The binder covers a surface of a probable bacterial acetyltransferase made of an alanine-rich helix, the strands beside it, nearby loops and part of a second helix.

Target sequence: MKANRPMPNIPPFLVPNRIESPRLVLRTFRPDDWPSLHEHYSDAESTRFTFRRALSEGDSWYAMANMVGHWHLRGYGPYAVEEKATGNVLGTVGLWYPKDWPEPEIKWALTRRYWGKGYASEAARAVQAMAKEHLPDVSLISFIHAENAASIALALAVGATFEKEMPFRGATWHIYRHPR

Starting design, a 66-residue minibinder: MPVELNIKNLTKAIFMGEDEEIDEEEAEKYLEELKKNPIYYRIYQKAKRWAKEQGMTYKEFVAFVD

Predicted structure:
């Protein structure tokens, strides 16, 4: 007798909700992640090319809720980046495709005190490998404000290539294409 | 052959003259080719300015993009 097909209440994710790299766990968000993300969002330098201001606690919580919602709307999204050695949440790295983005992207946003240790590139490479396996028909970009030198350097470091410029939100933005 | 925009050569061009590990003739040659592409040259200029604003050494920038 065939088992009855359950009615889905929530669409399954198209990608794993947890992936690992040597030093990191990339996982979907927990309710208690938002204060760690707030450390990043409340730093005006870190949000200079995204929100263009330091975020309040309330806005940081909404930013996390938007990423959680993205997982439910698209079946993939950004991951919380957890350092294995400490359990600290370092920021977010993952897939991002809001309605007004030109194509799905790999996004990264690590809290500034964790820069310079190769964590962002390690996490981005883990996402590249995961997407190659689970989303083989999806080409990924990174969509970066033309003035965001740090993110451009990181895109180049993980093997993305400059494709073109385009206008977006009153500025020039770059498209960098990740290898397939 | 069109110049390749890659992080290793870009970093050497940014820090040319600031670290003895950098082959300055090779870095200068890369920068001259990079200048022929206005978009690539602007990327170089912004990265160099950002690195200076951060007070980064060559080795610190390499660690950042590692």
């Amino acid at each position: 007798m065939k088992a009855n097909r359950p009615m889905p209440n929530i669409p399954p994710f198209l990608v794993p909700n947890r992936i690992e790299s040597p030093r990191l766990v990339l996982r979907t968000f927990r309710p208690d992640d938002w204060p760690s993300l707030h450390e990043h969002y409340s730093d005006a330098e870190s949000t200079r090319f995204t929100f263009r201001r330091a975020l309040s606690e309330g806005d940081s919580w909404y930013a996390m809720a938007n990423m959680v919602g993205h997982w439910h709307l698209r079946g993939y999204g950004p991951y919380a980046v957890e350092e294995k050695a400490t359990g600290n949440v370092l920021g977010t790295v993952g897939l991002w495709y809001p309605k007004d983005w030109p194509e799905p992207e790999i996004k990264w946003a690590l809290t500034r005190r964790y820069w310079g240790k190769g964590y962002a590139s390690e996490a981005a490479r883990a996402v590249q490998a995961m997407a190659k396996e689970h989303l083989p028909d999806v080409s990924l970009i990174s969509f970066i404000h033309a003035e965001n030198a740090a993110s451009i350097a990181l895109a180049l470091a993980v093997g993305a290539t400059f494709e073109k410029e385009m206008p977006f939100r009153g500025a020039t933005w770059h498209i960098y294409r990740h290898p397939r | 052959m069109p110049v390749e925009l890659n992080i290793k050569n870009l970093t050497k061009a940014i820090f040319m003259g600031e670290d003895e590990e950098i082959d300055e003739e090779e870095a200068e040659k890369y920068l001259e080719e990079l200048k022929k592409n206005p978009i690539y040259y602007r990327i170089y200029q912004k990265a160099k300015r950002w690195a200076k604003e951060q007070g980064m050494t060559y080795k610190e920038f390499v660690a950042f993009v590692d």

All structures and binding outcomes here come from computation, not from experiment. Substitutions always refer to the binder.

The first mutant combines p.Tyr40Trp, p.Ala63Ile and p.Phe64Ile, and ranks far lower than the starting design. Originally, binder Tyr40 rests against target Phe162, Phe64 lies on target Trp115 and Ala150, and Ala63 grazes the target's Gly116 to Gly118 loop. The mutant cannot be placed reliably, so its contacts offer no explanation.

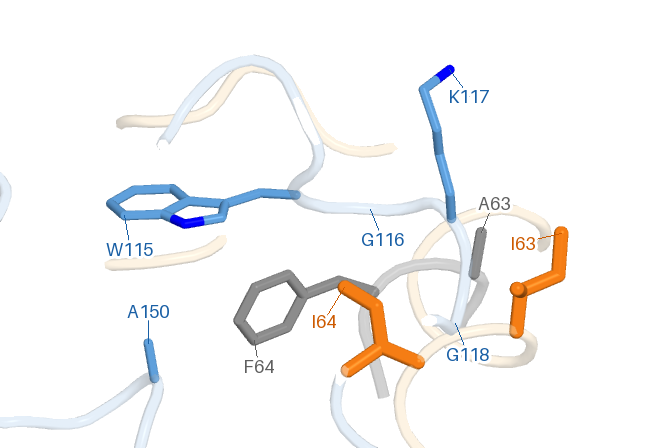
Substitutions p.Phe64Ile and p.Ala63Ile, with old side chains gray, new ones orange, and target Trp115 to Gly118 and Ala150 blue. These views use one predicted model apiece and draw its polar contacts as dashes; the discussion ignores those that don't recur across predictions.

With p.Ala47Val alone, the design ranks higher. Alanine in binder helix 3 hardly reaches target Ala149, whereas valine sits against it, and binder Ile43 gains contact with target Phe162. The two added methyl groups plausibly fill a gap over the small target side chain. This becomes the best design so far.

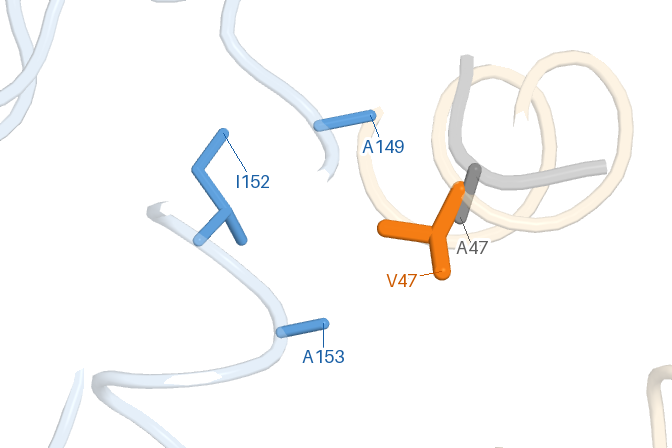
Substitution p.Ala47Val beside target Ala149, Ile152 and Ala153.

Adding p.Arg42Pro, p.Phe61His and p.Phe64Ser gives a mutant that ranks lower. Binder position 42 loses its salt bridge to target Glu165, position 61 its faint contact with target Ala153, and position 64 its packing around target Trp115. Proline may also distort helix 3, but these effects cannot be separated.

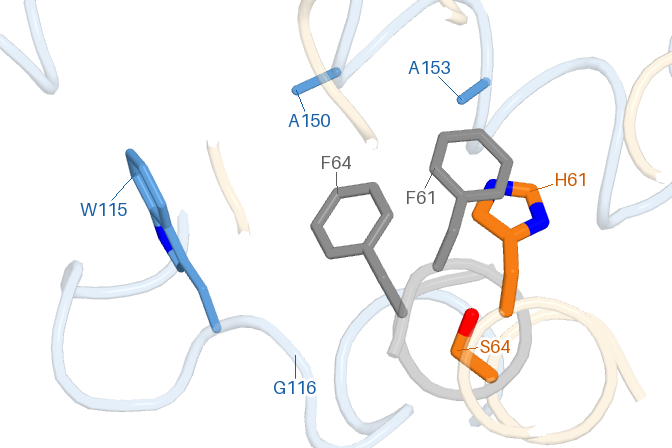
Substitutions p.Phe64Ser and p.Phe61His with target Trp115, Gly116, Ala150 and Ala153.

The mutant carrying p.Leu10Phe, p.Ile39Glu and p.Lys46His ranks lower. Binder Phe10 meets target Leu156 more fully than leucine does, but Glu39 brings a negative charge close to target Glu165. Binder His46 trades the salt bridge with target Glu147 for a hydrogen bond to its backbone. Charge repulsion is a plausible contributor.

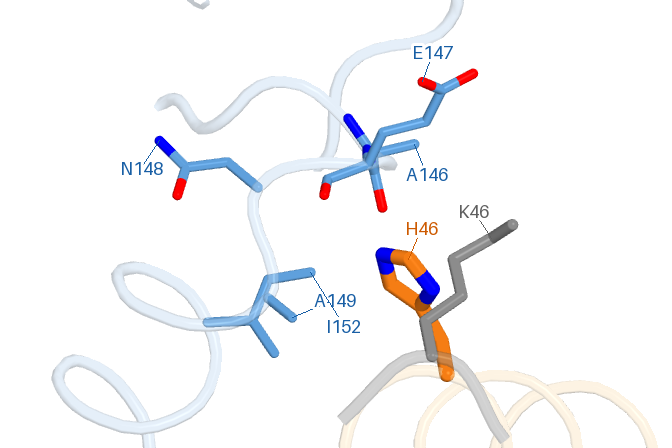
Substitution p.Lys46His near target Ala146 to Ala149 and Ile152.

Together, p.Lys29Glu, p.Lys46Thr and p.Asp66Tyr rank higher. Binder Thr46 gives up the salt bridge but lies against both target Glu147 and Ala149, and Val47 now reaches target Ile152. Binder Tyr66 keeps a backbone hydrogen bond to target Ser121 while losing the one to Arg125, and position 29 stays off the interface. A closer fit of helix 3 may explain the gain, though no substitution is isolated. All three join Val47 in the best design so far.

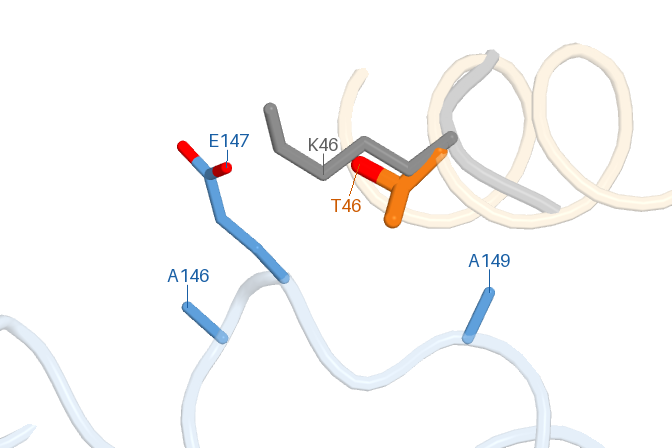
Substitution p.Lys46Thr with target Ala146, Glu147 and Ala149.

The ranking is essentially unchanged by p.Glu20Asp, which is not kept. Neither acidic side chain in this binder loop makes lasting contact with the target. Binder Val65 loses a contact with target Ala157 at no evident cost.

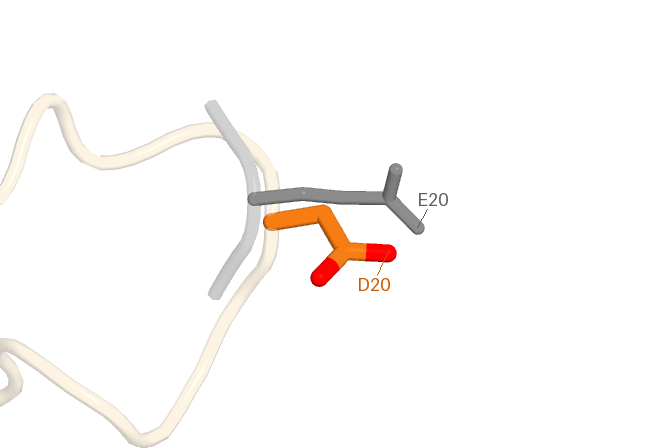
Substitution p.Glu20Asp, with no target residue near enough to draw.

On its own, p.Trp50Phe ranks lower. Both rings cover target Ala149 and Ala150, but binder Val47 parts from target Ile152, and Val65 from target Ala157. The broader indole probably suits this flat alanine patch better.

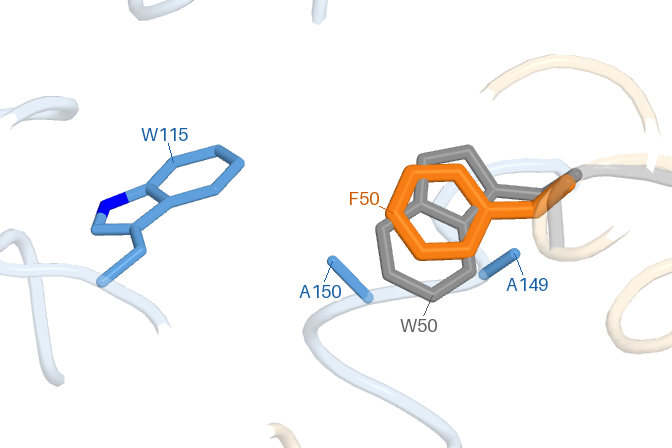
Substitution p.Trp50Phe with target Trp115, Ala149 and Ala150.

A mutant with p.Ile7Val, p.Leu10Ile and p.Ile43Ala ranks far lower. Beforehand, binder Ile7 nestles among target Ala153, Leu156 and Ala157, Leu10 skims target Leu156, and Ile43 meets target Phe162 and His174. No dependable binding arrangement emerges afterward. Trimming two hydrophobic anchors at once is a likely cause.

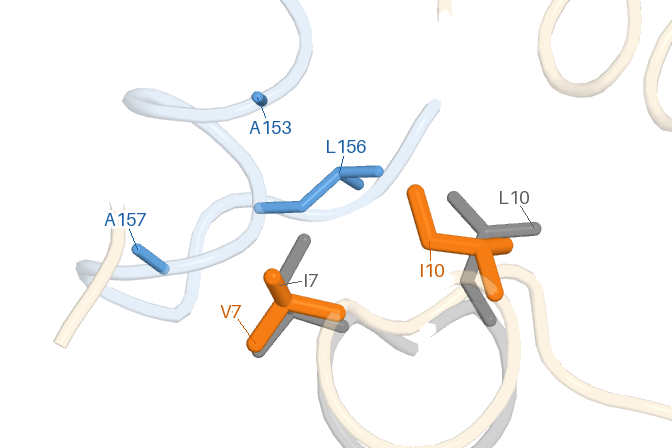
Substitutions p.Ile7Val and p.Leu10Ile near target Ala153, Leu156 and Ala157.

The combination of p.Leu10Pro, p.Arg42Leu and p.Ala63Ser also ranks far lower. Leucine cannot replace the salt bridge from binder Arg42 to target Glu165, and proline, lacking a backbone amide hydrogen, may disrupt binder helix 1. Both ideas are inferences, since the mutant's position on the target is uncertain.

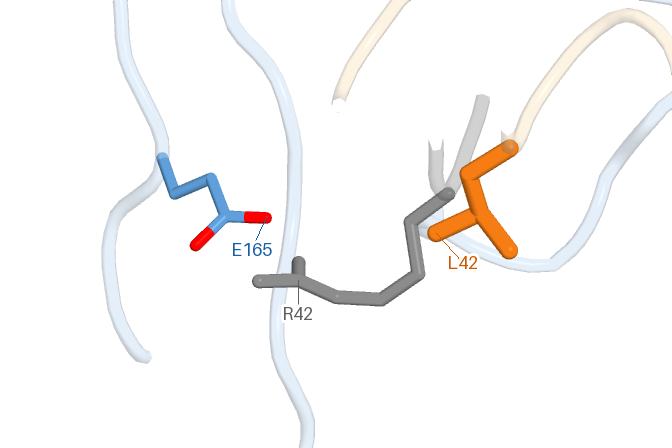
Substitution p.Arg42Leu beside target Glu165, with the mutant laid onto the earlier design's pose.

With p.Glu28Lys, the design ranks about level with the best design so far, which stays as it is. This site in binder helix 2 engages the target with neither charge, consistent with the neutral result.

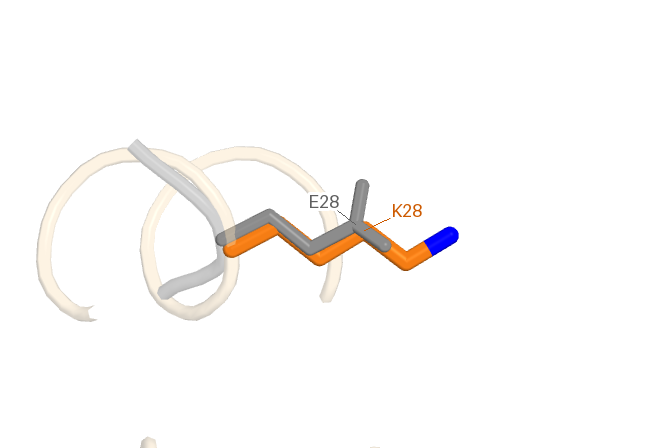
Substitution p.Glu28Lys, with no target residue within drawing range.

Introducing p.Thr46Tyr, p.Trp50Tyr and p.Tyr66Gln makes the design rank far lower. Binder Gln66 forms backbone hydrogen bonds with target Tyr119, Ala120 and Ser121, and Tyr46 bonds to the backbone of target Glu147, but position 50 loses target Ala150. The binder shifts, gaining contacts through Tyr40 and Phe61 while losing packing at target Leu156, Glu165 and Ile152. The new hydrogen bonds apparently do not make up for the disturbed fit.

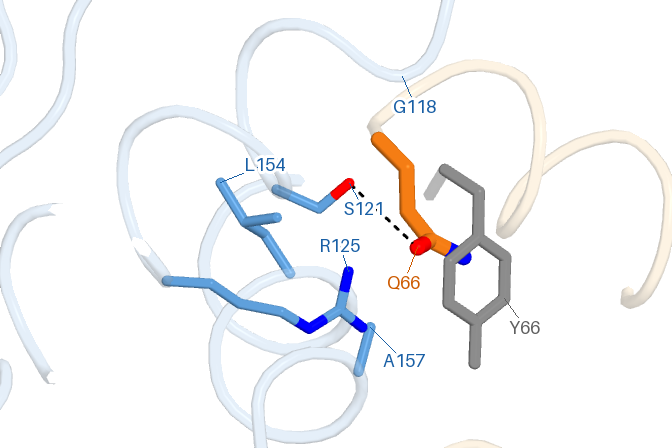
Substitution p.Tyr66Gln near target Gly118, Ser121, Arg125 and Ala157, with the old binder laid onto the new pose.

The mutant bearing p.Ile7Arg, p.Ala63Gln and p.Tyr66Lys ranks far lower. Binder position 7 leaves target Ala153, Leu156 and Ala157 for Thr161, and Gln63 only brushes target Gly116. Binder Lys66 adds backbone bonding to target Ala120 and Ser121. A charged arginine is probably a poor match for the nonpolar patch that isoleucine occupies.

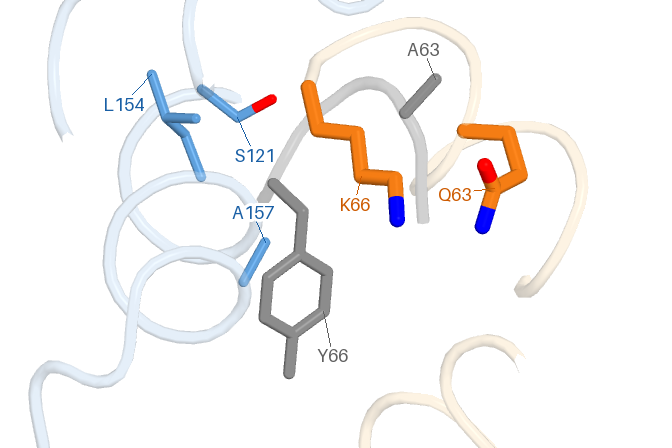
Substitutions p.Tyr66Lys and p.Ala63Gln with target Ser121, Leu154 and Ala157, the old binder superposed on the new pose.

Combining p.Val47Leu, p.Trp50Met and p.Tyr66Ala ranks far lower too. Binder Leu47 retains valine's partners and Ala66 bonds to the target backbone, but Met50 misses target Ala150. Binder Gln54 and Phe61 gain contacts, while Leu5, Phe64 and Val65 lose target Leu156, Ala150 and Ala153 respectively. Removal of the indole may contribute again.

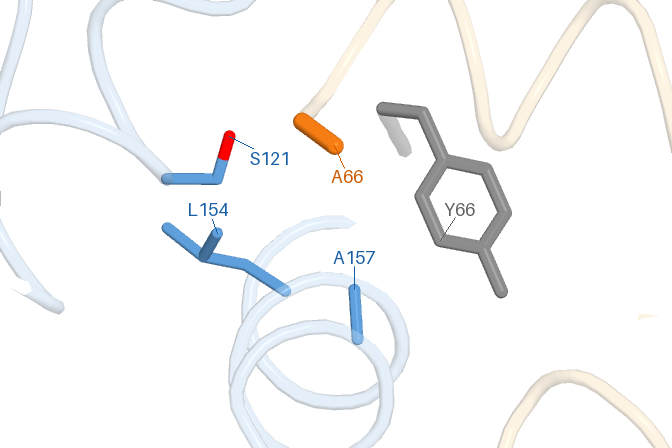
Substitution p.Tyr66Ala with target Ser121, Leu154 and Ala157, the old binder superposed on the new pose.

Substitution p.Lys48Arg makes no appreciable difference to the ranking and is not carried forward. Although it neighbors binder Val47, position 48 holds no persistent target contact with either basic side chain.

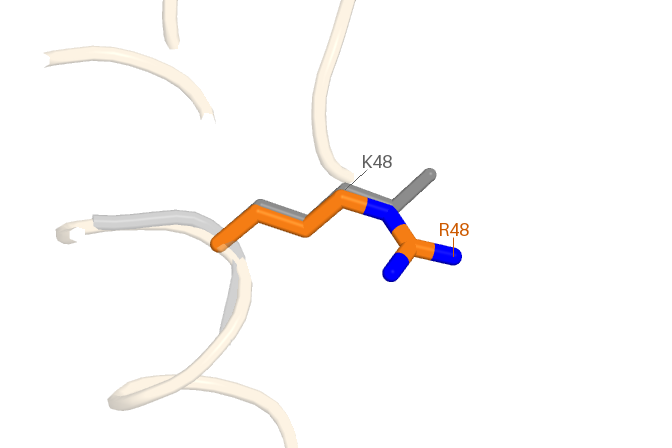
Substitution p.Lys48Arg, with no target residue close enough to show.

When p.Thr46Glu, p.Trp50Phe and p.Ala63Asp come together, the mutant ranks lower. Binder Glu46 keeps target Glu147 but loses Ala149, Phe50 still covers target Ala149 and Ala150, and Asp63 remains peripheral. Since p.Trp50Phe lowers the ranking by itself, the two acids need not be responsible.

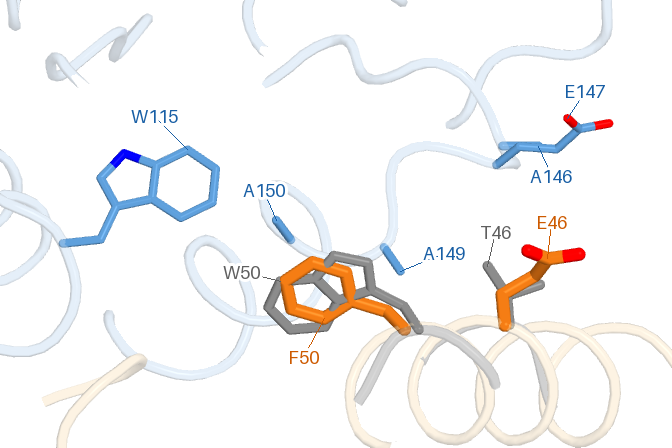
Substitutions p.Trp50Phe and p.Thr46Glu with target Trp115, Glu147, Ala149 and Ala150.

The p.Phe64Met mutant ranks about the same, so Phe64 stays. Methionine preserves contact with target Trp115 and exchanges Ala150 for Gly116, suggesting that a flexible hydrophobic chain can stand in for the ring. The binder's Val47 and Val65 lose target Ile152 and Ala157, just as with p.Trp50Phe, so those losses alone do not explain that earlier drop.

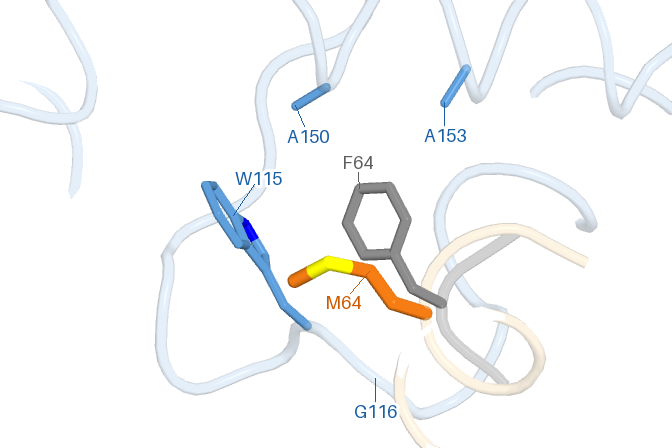
Substitution p.Phe64Met beside target Trp115, Gly116, Ala150 and Ala153.

With p.Ile7Met, p.Thr46Ser and p.Ala63Ser, the design ranks far lower. Binder Met7 keeps isoleucine's partners and Ser63 stays marginal, while Ser46 only skims target Glu147 and Ala149. Binder Val47 loses target Ile152, and Phe64 trades target Ala150 for Gly116. Losing branched side chains at positions 7 and 46 may loosen the fit, but the contacts do not fully explain so large a drop.

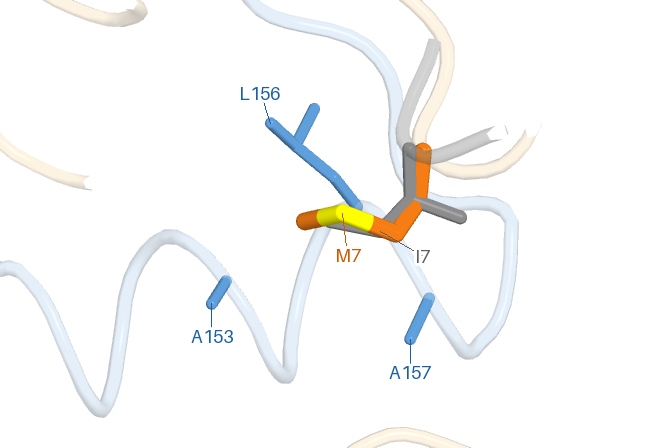
Substitution p.Ile7Met with target Ala153, Leu156 and Ala157.

A mutant made of p.Leu5Trp, p.Ile7Thr and p.Thr46Asn ranks far lower. Before the change, binder Leu5 and Ile7 share target Leu156, and Thr46 rests on target Glu147 and Ala149. The new complex is too uncertain to read, though added bulk and polarity around target Leu156 could both interfere.

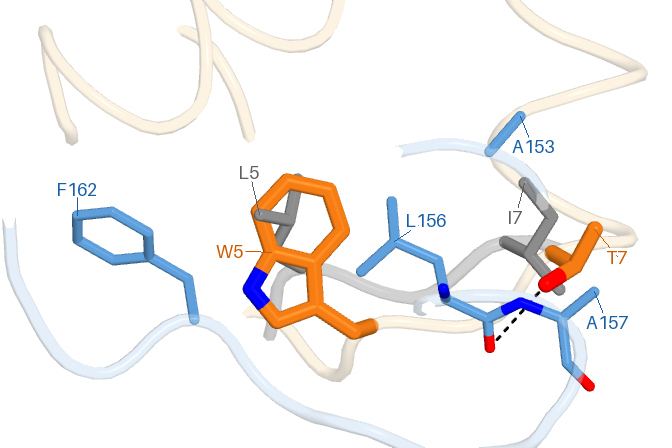
Substitutions p.Ile7Thr and p.Leu5Trp with target Ala153, Leu156, Ala157 and Phe162.

The overall best design carries p.Lys29Glu, p.Lys46Thr, p.Ala47Val and p.Asp66Tyr. It ranks far higher than the start, and its interface is predicted with confidence.

Final sequence: MPVELNIKNLTKAIFMGEDEEIDEEEAEEYLEELKKNPIYYRIYQTVKRWAKEQGMTYKEFVAFVY

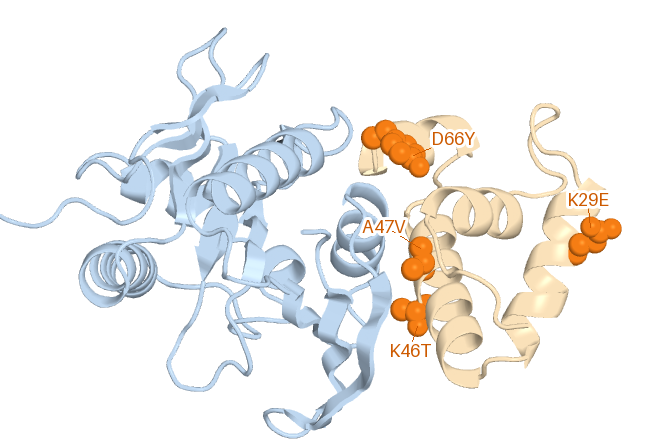
The whole final complex, with the target pale blue, the binder pale orange, and side chains that differ from the start as orange spheres.

The predictions favor close nonpolar packing along the target helix from Ala149 to Ala157. The clearest evidence, from single substitutions, supports valine over alanine at binder position 47 and tryptophan over phenylalanine at 50. Binder position 64 accepts phenylalanine or methionine against target Trp115.

Combined substitutions point more tentatively to binder Leu5 and Ile7 around target Leu156, to binder Ile39, Tyr40 and Ile43 over target Phe162, and to a compact Thr46 beside target Glu147. Binder Arg42 supplies a positive partner for target Glu165. Binder Tyr66 bonds to target Ser121 through its backbone, leaving its side-chain preference unresolved.

The same predictions argue against shrinking the hydrophobic anchors or making them polar, placing an acid near target Glu165, putting proline inside the binder's helices, and gaining hydrogen bonds at the expense of packing. The changes tried away from the interface, at binder positions 20, 28 and 48, leave predicted binding about the same.